Interviewer: The target is the BclA C-terminal domain-containing protein: MGMKTIGRFTYDNATVSAVAAGEAIPVPNITVSTGCISCDGKNITINKPGVYEILCNFTFTATATGPIETQMYRGGNPIPGAHAVDTATTIGNYTSQAFHAVVTVPCNAPQAIINVKANYDTSVRVANIIVIKVA

The starting antibody Fv, numbered sequentially along each chain, is: VH: EVQLVESGGGLIQPGGSLRLSCAASGLSIEYNFISWVRQAPGKGLEWVSVIRHEAKDLYADSVKGRFTISRDNSKNTLYLQMNSLRAEDTAVYYCARFTLESASWGQGTLVTVSS VL: DIQMTQSPSSLSASVGDRVTITCQASQDITSDVNWYQQKPGKAPKLLIYDASRLATGVPSRFSGSGSGTDFTFTISSLQPEDIATYYCQQSYNSPRTFGQGTRLEIK

Modelled complex:
């Protein structure tokens, strides 16, 4: 097995973290971070060309009834298919979401900035984002 | 539909106190971040305070120690207690709620601080 | 707090002109900028969110662009009803701070 390029960034605490709608979900704990993948606490930076798989799961408190959506962004643009939608029936209950993306970082633009946002104010019980270079 | 209605503005002397209210419908004050934003006559928008779900309230340095944001969840109403008022606190005060794709503002309530 | 510096402070243009307003953040905020229109005596109205995304019901002559620290708001063909003050707002963290505003007038 060659040198792996992997990052894992989390929040996992019984004391929930408040997140405003449209702010990036915090993942301040760096559990794994190799050379070209870093995180400032909510924005993950990939600094080398390659193909990367990005896996995430979250548990939030529901702040409204109706559809609740989280979405992964690359440089402020939504990544198609990298989102989850749930329907909250009770405000204050936990909602769990998971989704994945594959992104290509090209040689001529060798940086990508990744984050995840919710369309609502929320409190984060769990956030987990894993970035793996696969090619 | 989200609606925010401010009240409690008026004329007050320097050093006085006022409490502003923001009655909300179409959203829960308990679970949303709600801000007070003010605008002095002829001036720009200035953030004043935000109440946050399960987090510390935040205040602009210019009002810290004098203003207190609070809420009554049973009435779905946000408050701004303003103490030790100064002439530079003269402004229209808005309550506002921001989401990813939208913003809801009240109509504003005027606070005038003059002798 | 993230400071938002907006330019110009005032602007005069003719109907049909292309109008450009800029905003600079004191730190990298990715694409987390909103643009508001405020007419005298009214609350601000959201036009653009996340730097470039048009809010519901907003005419397509309004647009935005930028990332990092430098952001641009554009009216492609100025209309008489666009007389207002325009504000940028960062949505990167709390508190959501505003630029100083740009007063737009029609010649």
């Amino acid at each position: 097995m060659g040198m792996k390029t992997i990052g894992r960034f989390t929040y996992d605490n019984a004391t929930v973290s408040a997140v405003a709608a449209g702010e990036a979900i915090p993942v301040p704990n760096i559990t794994v971070s190799t050379g070209c993948i870093s995180c400032d606490g909510k924005n993950i930076t990939i600094n080398k060309p390659g193909v990367y798989e990005i896996l995430c799961n979250f548990t939030f408190t529901a702040t409204a009834t109706g559809p609740i959506e989280t979405q992964m962004y690359r440089g402020g643009n939504p990544i198609p298919g990298a989102h989850a939608v749930d329907t909250a029936t009770t405000i204050g209950n936990y909602t769990s979401q998971a989704f994945h993306a594959v992104v290509t970082v090209p040689c001529n633009a060798p940086q990508a900035i990744i984050n995840v946002k919710a369309n609502y104010d929320t409190s984060v019980r769990v956030a987990n984002i894993i970035v793996i270079k696969v090619a | 539909e989200v609606q925010l209605v401010e009240s409690g503005g008026g004329l007050i002397q320097p050093g006085g106190s006022l409490r502003l209210s923001c009655a909300a419908s179409g959203l829960s004050i308990e679970y949303n971040f709600i801000s007070w934003v003010r605008q002095a006559p002829g001036k720009g928008l200035e953030w004043v305070s935000v109440i946050r779900h399960e987090a510390k309230d935040l205040y602009a340095d210019s009002v810290k120690g004098r203003f207190t944001i609070s809420r009554d969840n049973s009435k779905n109403t946000l408050y701004l207690q303003m103490n030790s008022l100064r002439a530079e606190d003269t402004a229209v005060y808005y309550c506002a709620r921001f989401t990813l794709e939208s913003a809801s503002w009240g109509q504003g309530t005027l606070v005038t601080v003059s002798s | 707090d993230i400071q938002m510096t907006q330019s110009p402070s005032s602007l005069s243009a003719s109907v049909g002109d292309r109008v450009t307003i800029t905003c600079q953040a004191s730190q990298d905020i990715t694409s987390d900028v909103n643009w508001y229109q405020q007419k005298p005596g009214k609350a601000p109205k959201l036009l653009i969110y996340d730097a470039s995304r048009l809010a519901t019901g907003v005419p397509s002559r309004f647009s935005g662009s930028g990332s990092g620290t430098d952001f641009t708001f554009t009216i492609s063909s100025l209309q008489p009803e666009d007389i207002a003050t325009y504000y940028c707002q960062q949505s990167y963290n709390s508190p959501r701070t505003f630029g100083q505003g740009t007063r737009l007038e029609i010649k």

Designer: Every structure and binding effect here is a model's prediction, presumably a reasonable guess but not a measurement.

Interviewer: What does light Asn93Leu do?

Designer: Predicted binding is far weaker. Asn93, in CDR-L3, only grazes target Glu23 and Lys42, yet with leucine the model finds no reliable placement for the antibody. A greasy side chain may be unwelcome beside those charges.

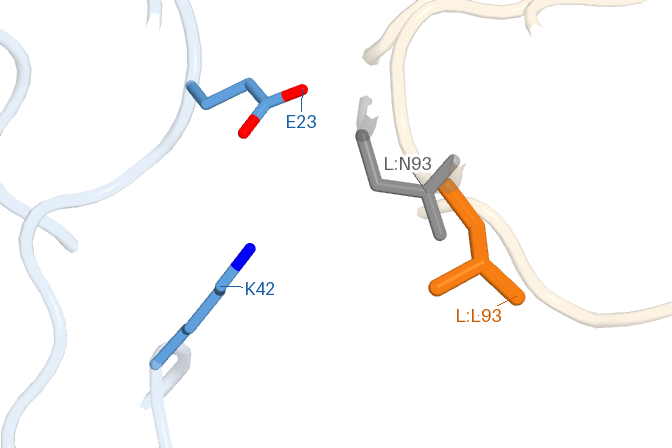
Light Asn93Leu near target Glu23 and Lys42, with the old side chain gray, the new one orange and target residues blue. Here and below, any dashes link polar atoms that lie close in one sampled model; the text counts only contacts that most of the models share.

Interviewer: And heavy Asp57Pro, in CDR-H2?

Designer: It scores above the baseline and replaces it. Neither residue holds a contact with the target, but heavy Asn32 gains a hydrogen bond to the backbone of target Thr63. Proline restricts the backbone, so the benefit may come indirectly through loop shape.

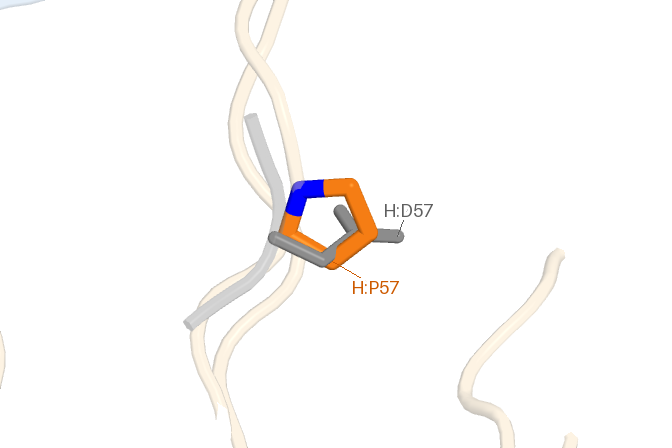
Heavy Asp57Pro, with no target residue close enough to draw.

Interviewer: How about light Ser94Thr?

Designer: This swap is predicted to boost binding and is carried forward. Both residues hydrogen-bond to target Glu23 through backbone and side chain, and threonine's extra methyl may steady that arrangement. Elsewhere, heavy His53 gains a hydrogen bond to target Ser123, while heavy Tyr31 leaves target Thr61, heavy Glu54 leaves target Val16, and light Asp50 loses its salt bridge to target Lys117. These mixed shifts offer no clear cause.

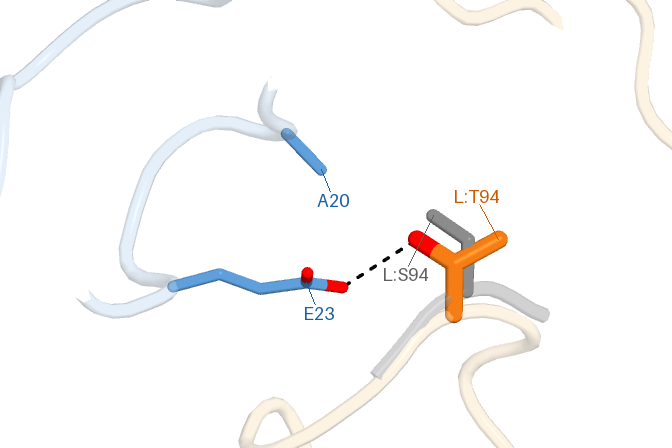
Light Ser94Thr beside target Ala20 and Glu23.

Interviewer: What happens with heavy Phe33Arg, in CDR-H1?

Designer: The mutant is much less likely to bind, by the model. Phenylalanine lies against target Ala18, Val19, Ala20 and Asp121, and its backbone hydrogen-bonds to Asp121. Arginine keeps only that bond and the Ala20 contact. A flexible, charged chain seems a poor cover for this largely nonpolar patch.

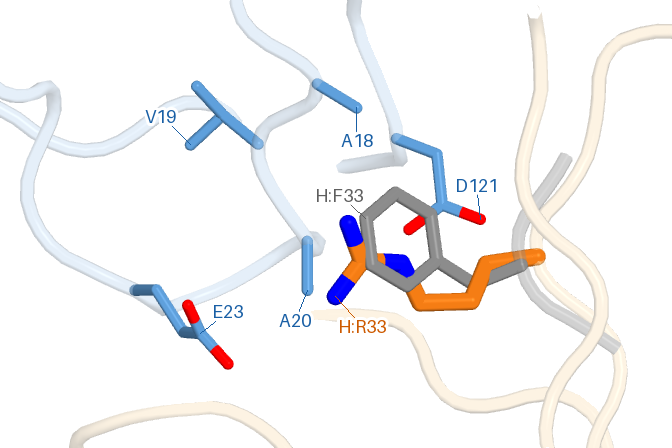
Heavy Phe33Arg with target Ala18, Val19, Ala20, Glu23 and Asp121.

Interviewer: And heavy Phe33Trp?

Designer: It scores below the baseline, although tryptophan keeps phenylalanine's contacts. Heavy Arg97 now meets target Tyr120 and the light Asp50 salt bridge returns, but heavy His53 loses target Ser123. The larger ring may shift its neighbours unfavorably.

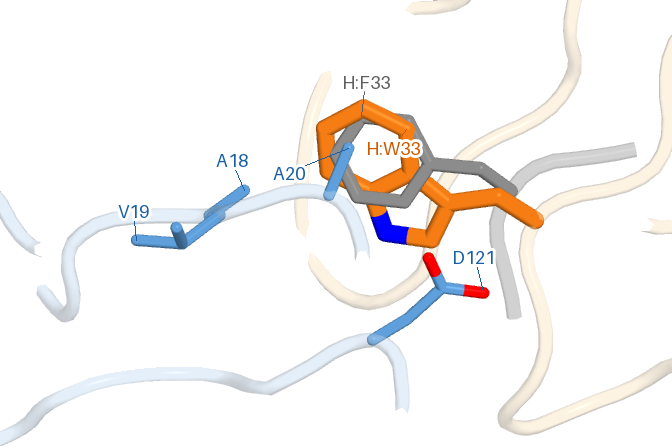
Heavy Phe33Trp against target Ala18, Val19, Ala20 and Asp121.

Interviewer: What about light Thr30Ile, in CDR-L1?

Designer: Predicted binding is stronger, making this the new baseline. Threonine has no lasting contact, whereas isoleucine rests on target Gly75. Glycine leaves its backbone exposed, and a longer nonpolar side chain plausibly covers it better.

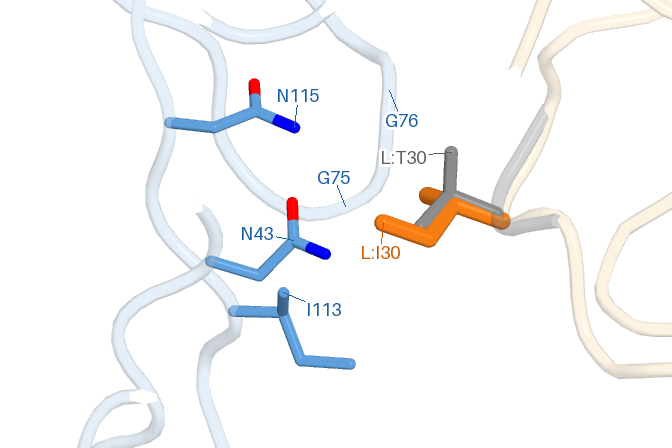
Light Thr30Ile near target Asn43, Gly75, Gly76, Ile113 and Asn115.

Interviewer: Next door, light Ser31His?

Designer: It is predicted to bind worse. Serine just brushes target Gly75 and Gly76, while histidine presses against Gly76 and hydrogen-bonds to its backbone. The added contact doesn't explain the decline, though the ring may be awkward to accommodate.

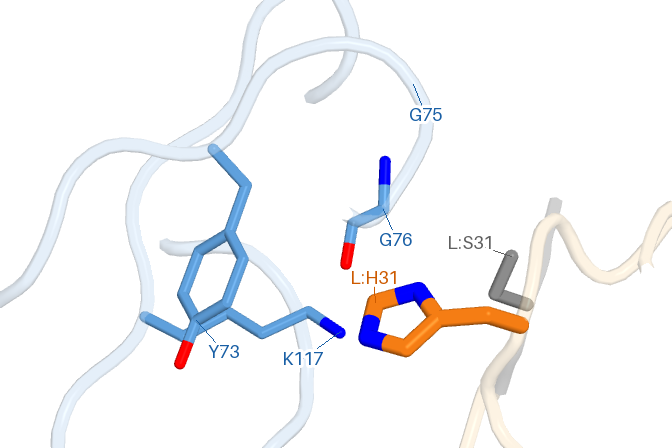
Light Ser31His near target Tyr73, Gly75, Gly76 and Lys117.

Interviewer: How does light Asn93Asp fare?

Designer: It scores about level with the baseline, which stays. Asn93 by now hydrogen-bonds to target Lys42. Aspartate makes that a salt bridge but brings its negative charge near target Glu23, which also gains a salt bridge with light Arg96. Attraction and repulsion may cancel.

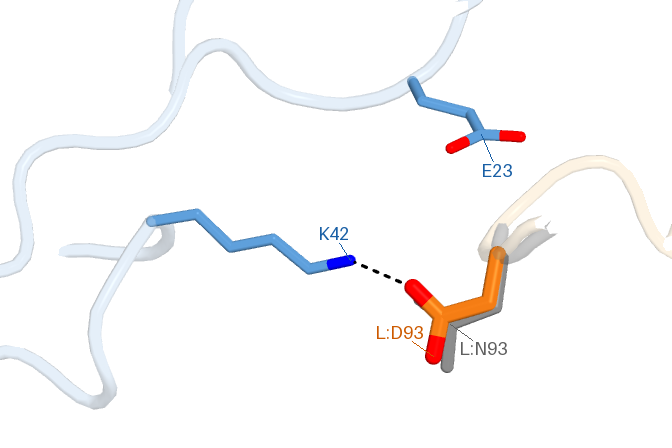
Light Asn93Asp with target Glu23 and Lys42.

Interviewer: And light Asp50Asn, in CDR-L2?

Designer: Predicted binding is essentially unchanged, so Asp50 stays. Its salt bridge to target Lys117, present again in this baseline, gives way to a hydrogen bond with the backbone of target Gly76. The charge appears dispensable, perhaps because light Asp32 also pairs with Lys117.

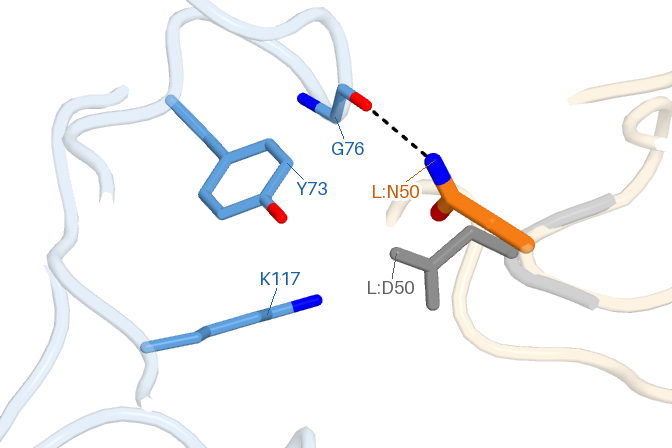
Light Asp50Asn near target Tyr73, Gly76 and Lys117.

Interviewer: What does heavy Tyr31Phe change?

Designer: The mutant is about as likely to bind, by the model, and isn't kept. Either ring, in CDR-H1, sits against target Thr63, Ile91 and Gly92, so the hydroxyl seems to contribute little.

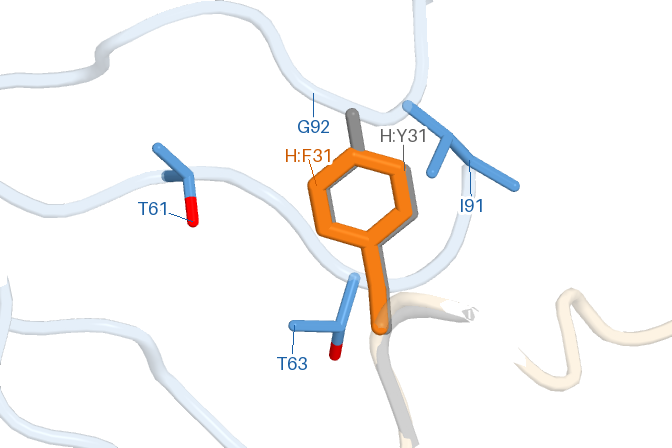
Heavy Tyr31Phe with target Thr61, Thr63, Ile91 and Gly92.

Interviewer: How about heavy Phe33Tyr?

Designer: It scores much like the baseline, so phenylalanine remains. Tyrosine preserves the contacts and adds a hydrogen bond to the backbone of target Ala18. Heavy Arg52 also reaches Ala18 and bonds to the backbones of target Val19 and Thr122. The extra bonds may merely replace ones to water.

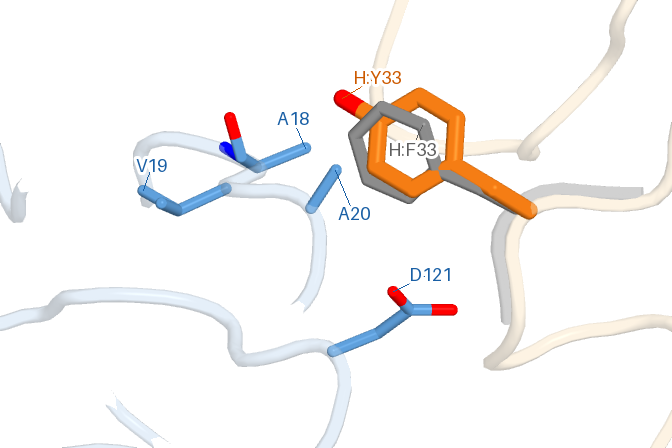
Heavy Phe33Tyr against target Ala18, Val19, Ala20 and Asp121.

Interviewer: And light Asn93Ser?

Designer: Predicted binding holds about steady, and the baseline stands. Serine gives up the hydrogen bond to target Lys42, only skimming it and Glu23, and light Arg53 comes off target Pro78. Given the leucine and aspartate mutants, being small and polar seems to matter more here than any particular bond.

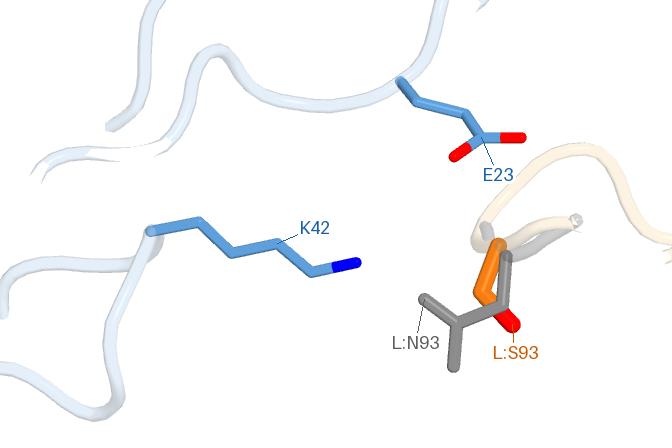
Light Asn93Ser near target Glu23 and Lys42.

Interviewer: What about light Arg96Leu, in CDR-L3?

Designer: This is predicted to diminish binding sharply. Arginine hydrogen-bonds to the backbone of target Ala21. Leucine is shorter, has no side-chain donor and makes no stable contact, suggesting that arginine's reach anchors this loop.

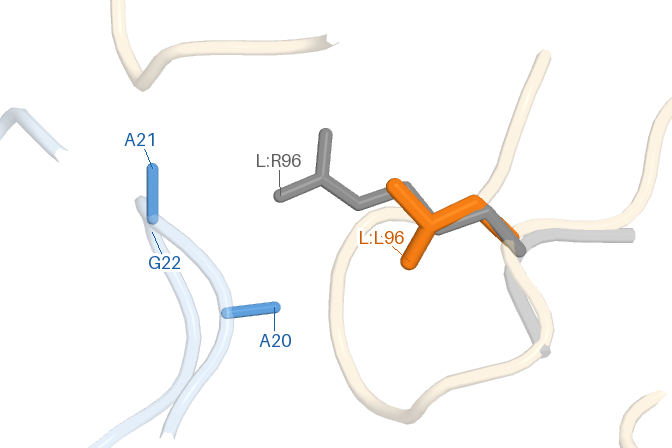
Light Arg96Leu near target Ala20, Ala21 and Gly22.

Interviewer: And light Arg96Asp?

Designer: It scores far below the baseline, and the model cannot settle on a bound arrangement. Aspartate can't replace arginine as a donor to target Ala21, and target Glu23 may repel it. Since neutral leucine also fares badly, losing arginine is probably the shared problem.

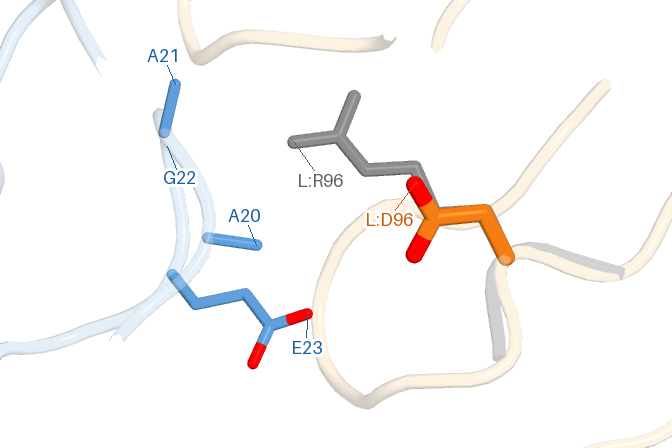
Light Arg96Asp, laid onto the earlier design's pose, with target Ala20, Ala21, Gly22 and Glu23.

Interviewer: What comes of heavy His53Arg, in CDR-H2?

Designer: It is predicted to bind about equally well, so histidine stays. Arginine drops the hydrogen bond to target Ser123 and only grazes target Ala18. Heavy Arg52 may compensate, contacting Ala18 and bonding to Ser123 and the backbone of target Thr122.

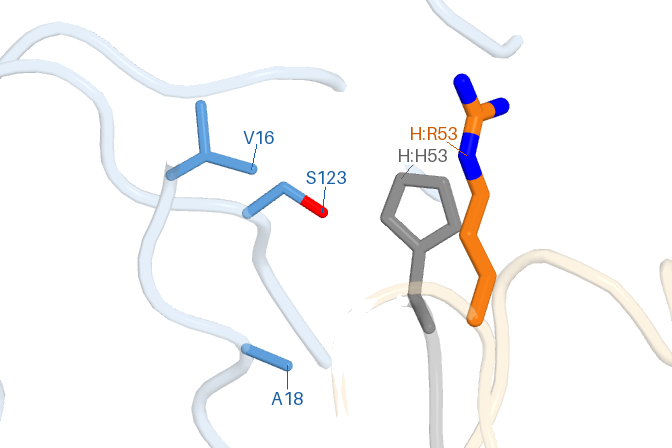
Heavy His53Arg near target Val16, Ala18 and Ser123.

Interviewer: How does heavy Phe33Lys do?

Designer: Predicted binding is much weaker. Lysine retains target Ala20 and the backbone bond to target Asp121, and forms a salt bridge with target Glu23. But its packing against target Ala18, Val19 and Asp121 is gone, and heavy Tyr31 loses target Gly92. As with arginine, charge apparently can't replace the ring.

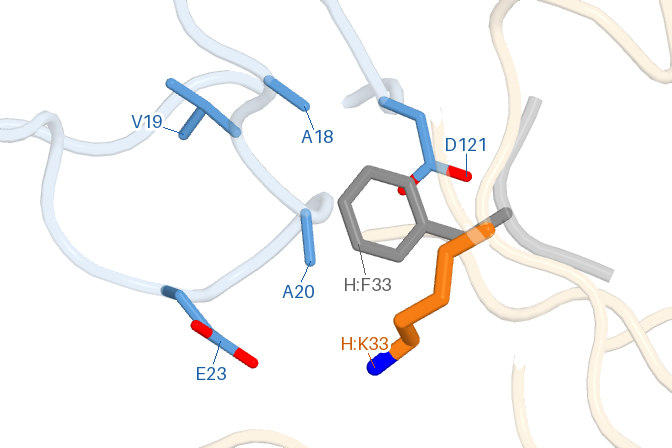
Heavy Phe33Lys with target Ala18, Val19, Ala20, Glu23 and Asp121.

Interviewer: And heavy Tyr31Val?

Designer: It scores on a par with the baseline and isn't adopted. Valine still touches target Thr63 but no longer reaches target Ile91 or Gly92, so those ring contacts appear to count for little.

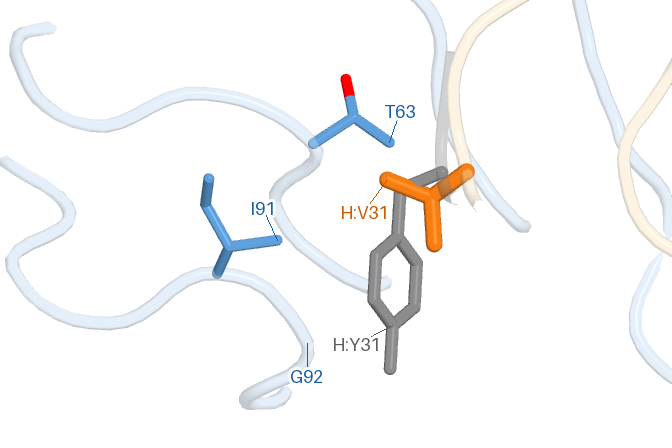
Heavy Tyr31Val near target Thr63, Ile91 and Gly92.

Interviewer: Which design comes out best overall?

Designer: The one carrying heavy Asp57Pro, light Ser94Thr and light Thr30Ile. It is predicted to bind far better than the start, with a confidently modelled interface. Its sequence is: VH: EVQLVESGGGLIQPGGSLRLSCAASGLSIEYNFISWVRQAPGKGLEWVSVIRHEAKPLYADSVKGRFTISRDNSKNTLYLQMNSLRAEDTAVYYCARFTLESASWGQGTLVTVSS VL: DIQMTQSPSSLSASVGDRVTITCQASQDIISDVNWYQQKPGKAPKLLIYDASRLATGVPSRFSGSGSGTDFTFTISSLQPEDIATYYCQQSYNTPRTFGQGTRLEIK

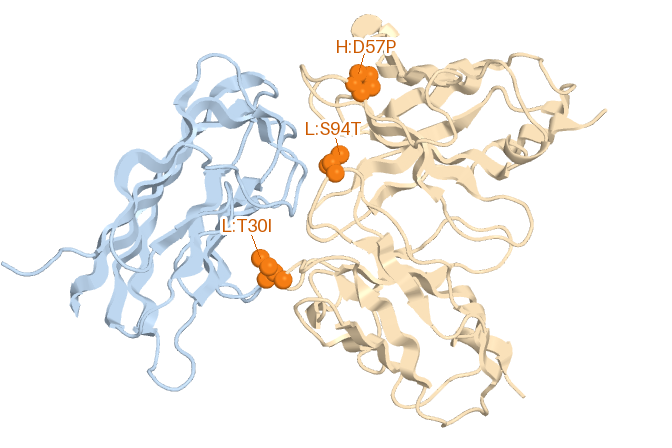
The final complex, with the target pale blue, the binder pale orange and side chains that differ from the start as orange spheres.

Interviewer: What does this target want from a binder?

Designer: The predictions favor a phenylalanine or tyrosine ring at heavy 33, covering target Ala18 to Ala20 and Asp121, and arginine at light 96, reaching the backbone of target Ala21. Around those anchors they favor threonine at light 94 for target Glu23, isoleucine at light 30 over target Gly75, proline at heavy 57, and a small polar residue at light 93. Heavy 31, heavy 53 and light 50 tolerate the swaps tried.

They argue against positive charge or tryptophan at heavy 33, leucine or aspartate at light 96, leucine at light 93 and histidine at light 31. An added hydrogen bond or salt bridge does not by itself mean stronger predicted binding.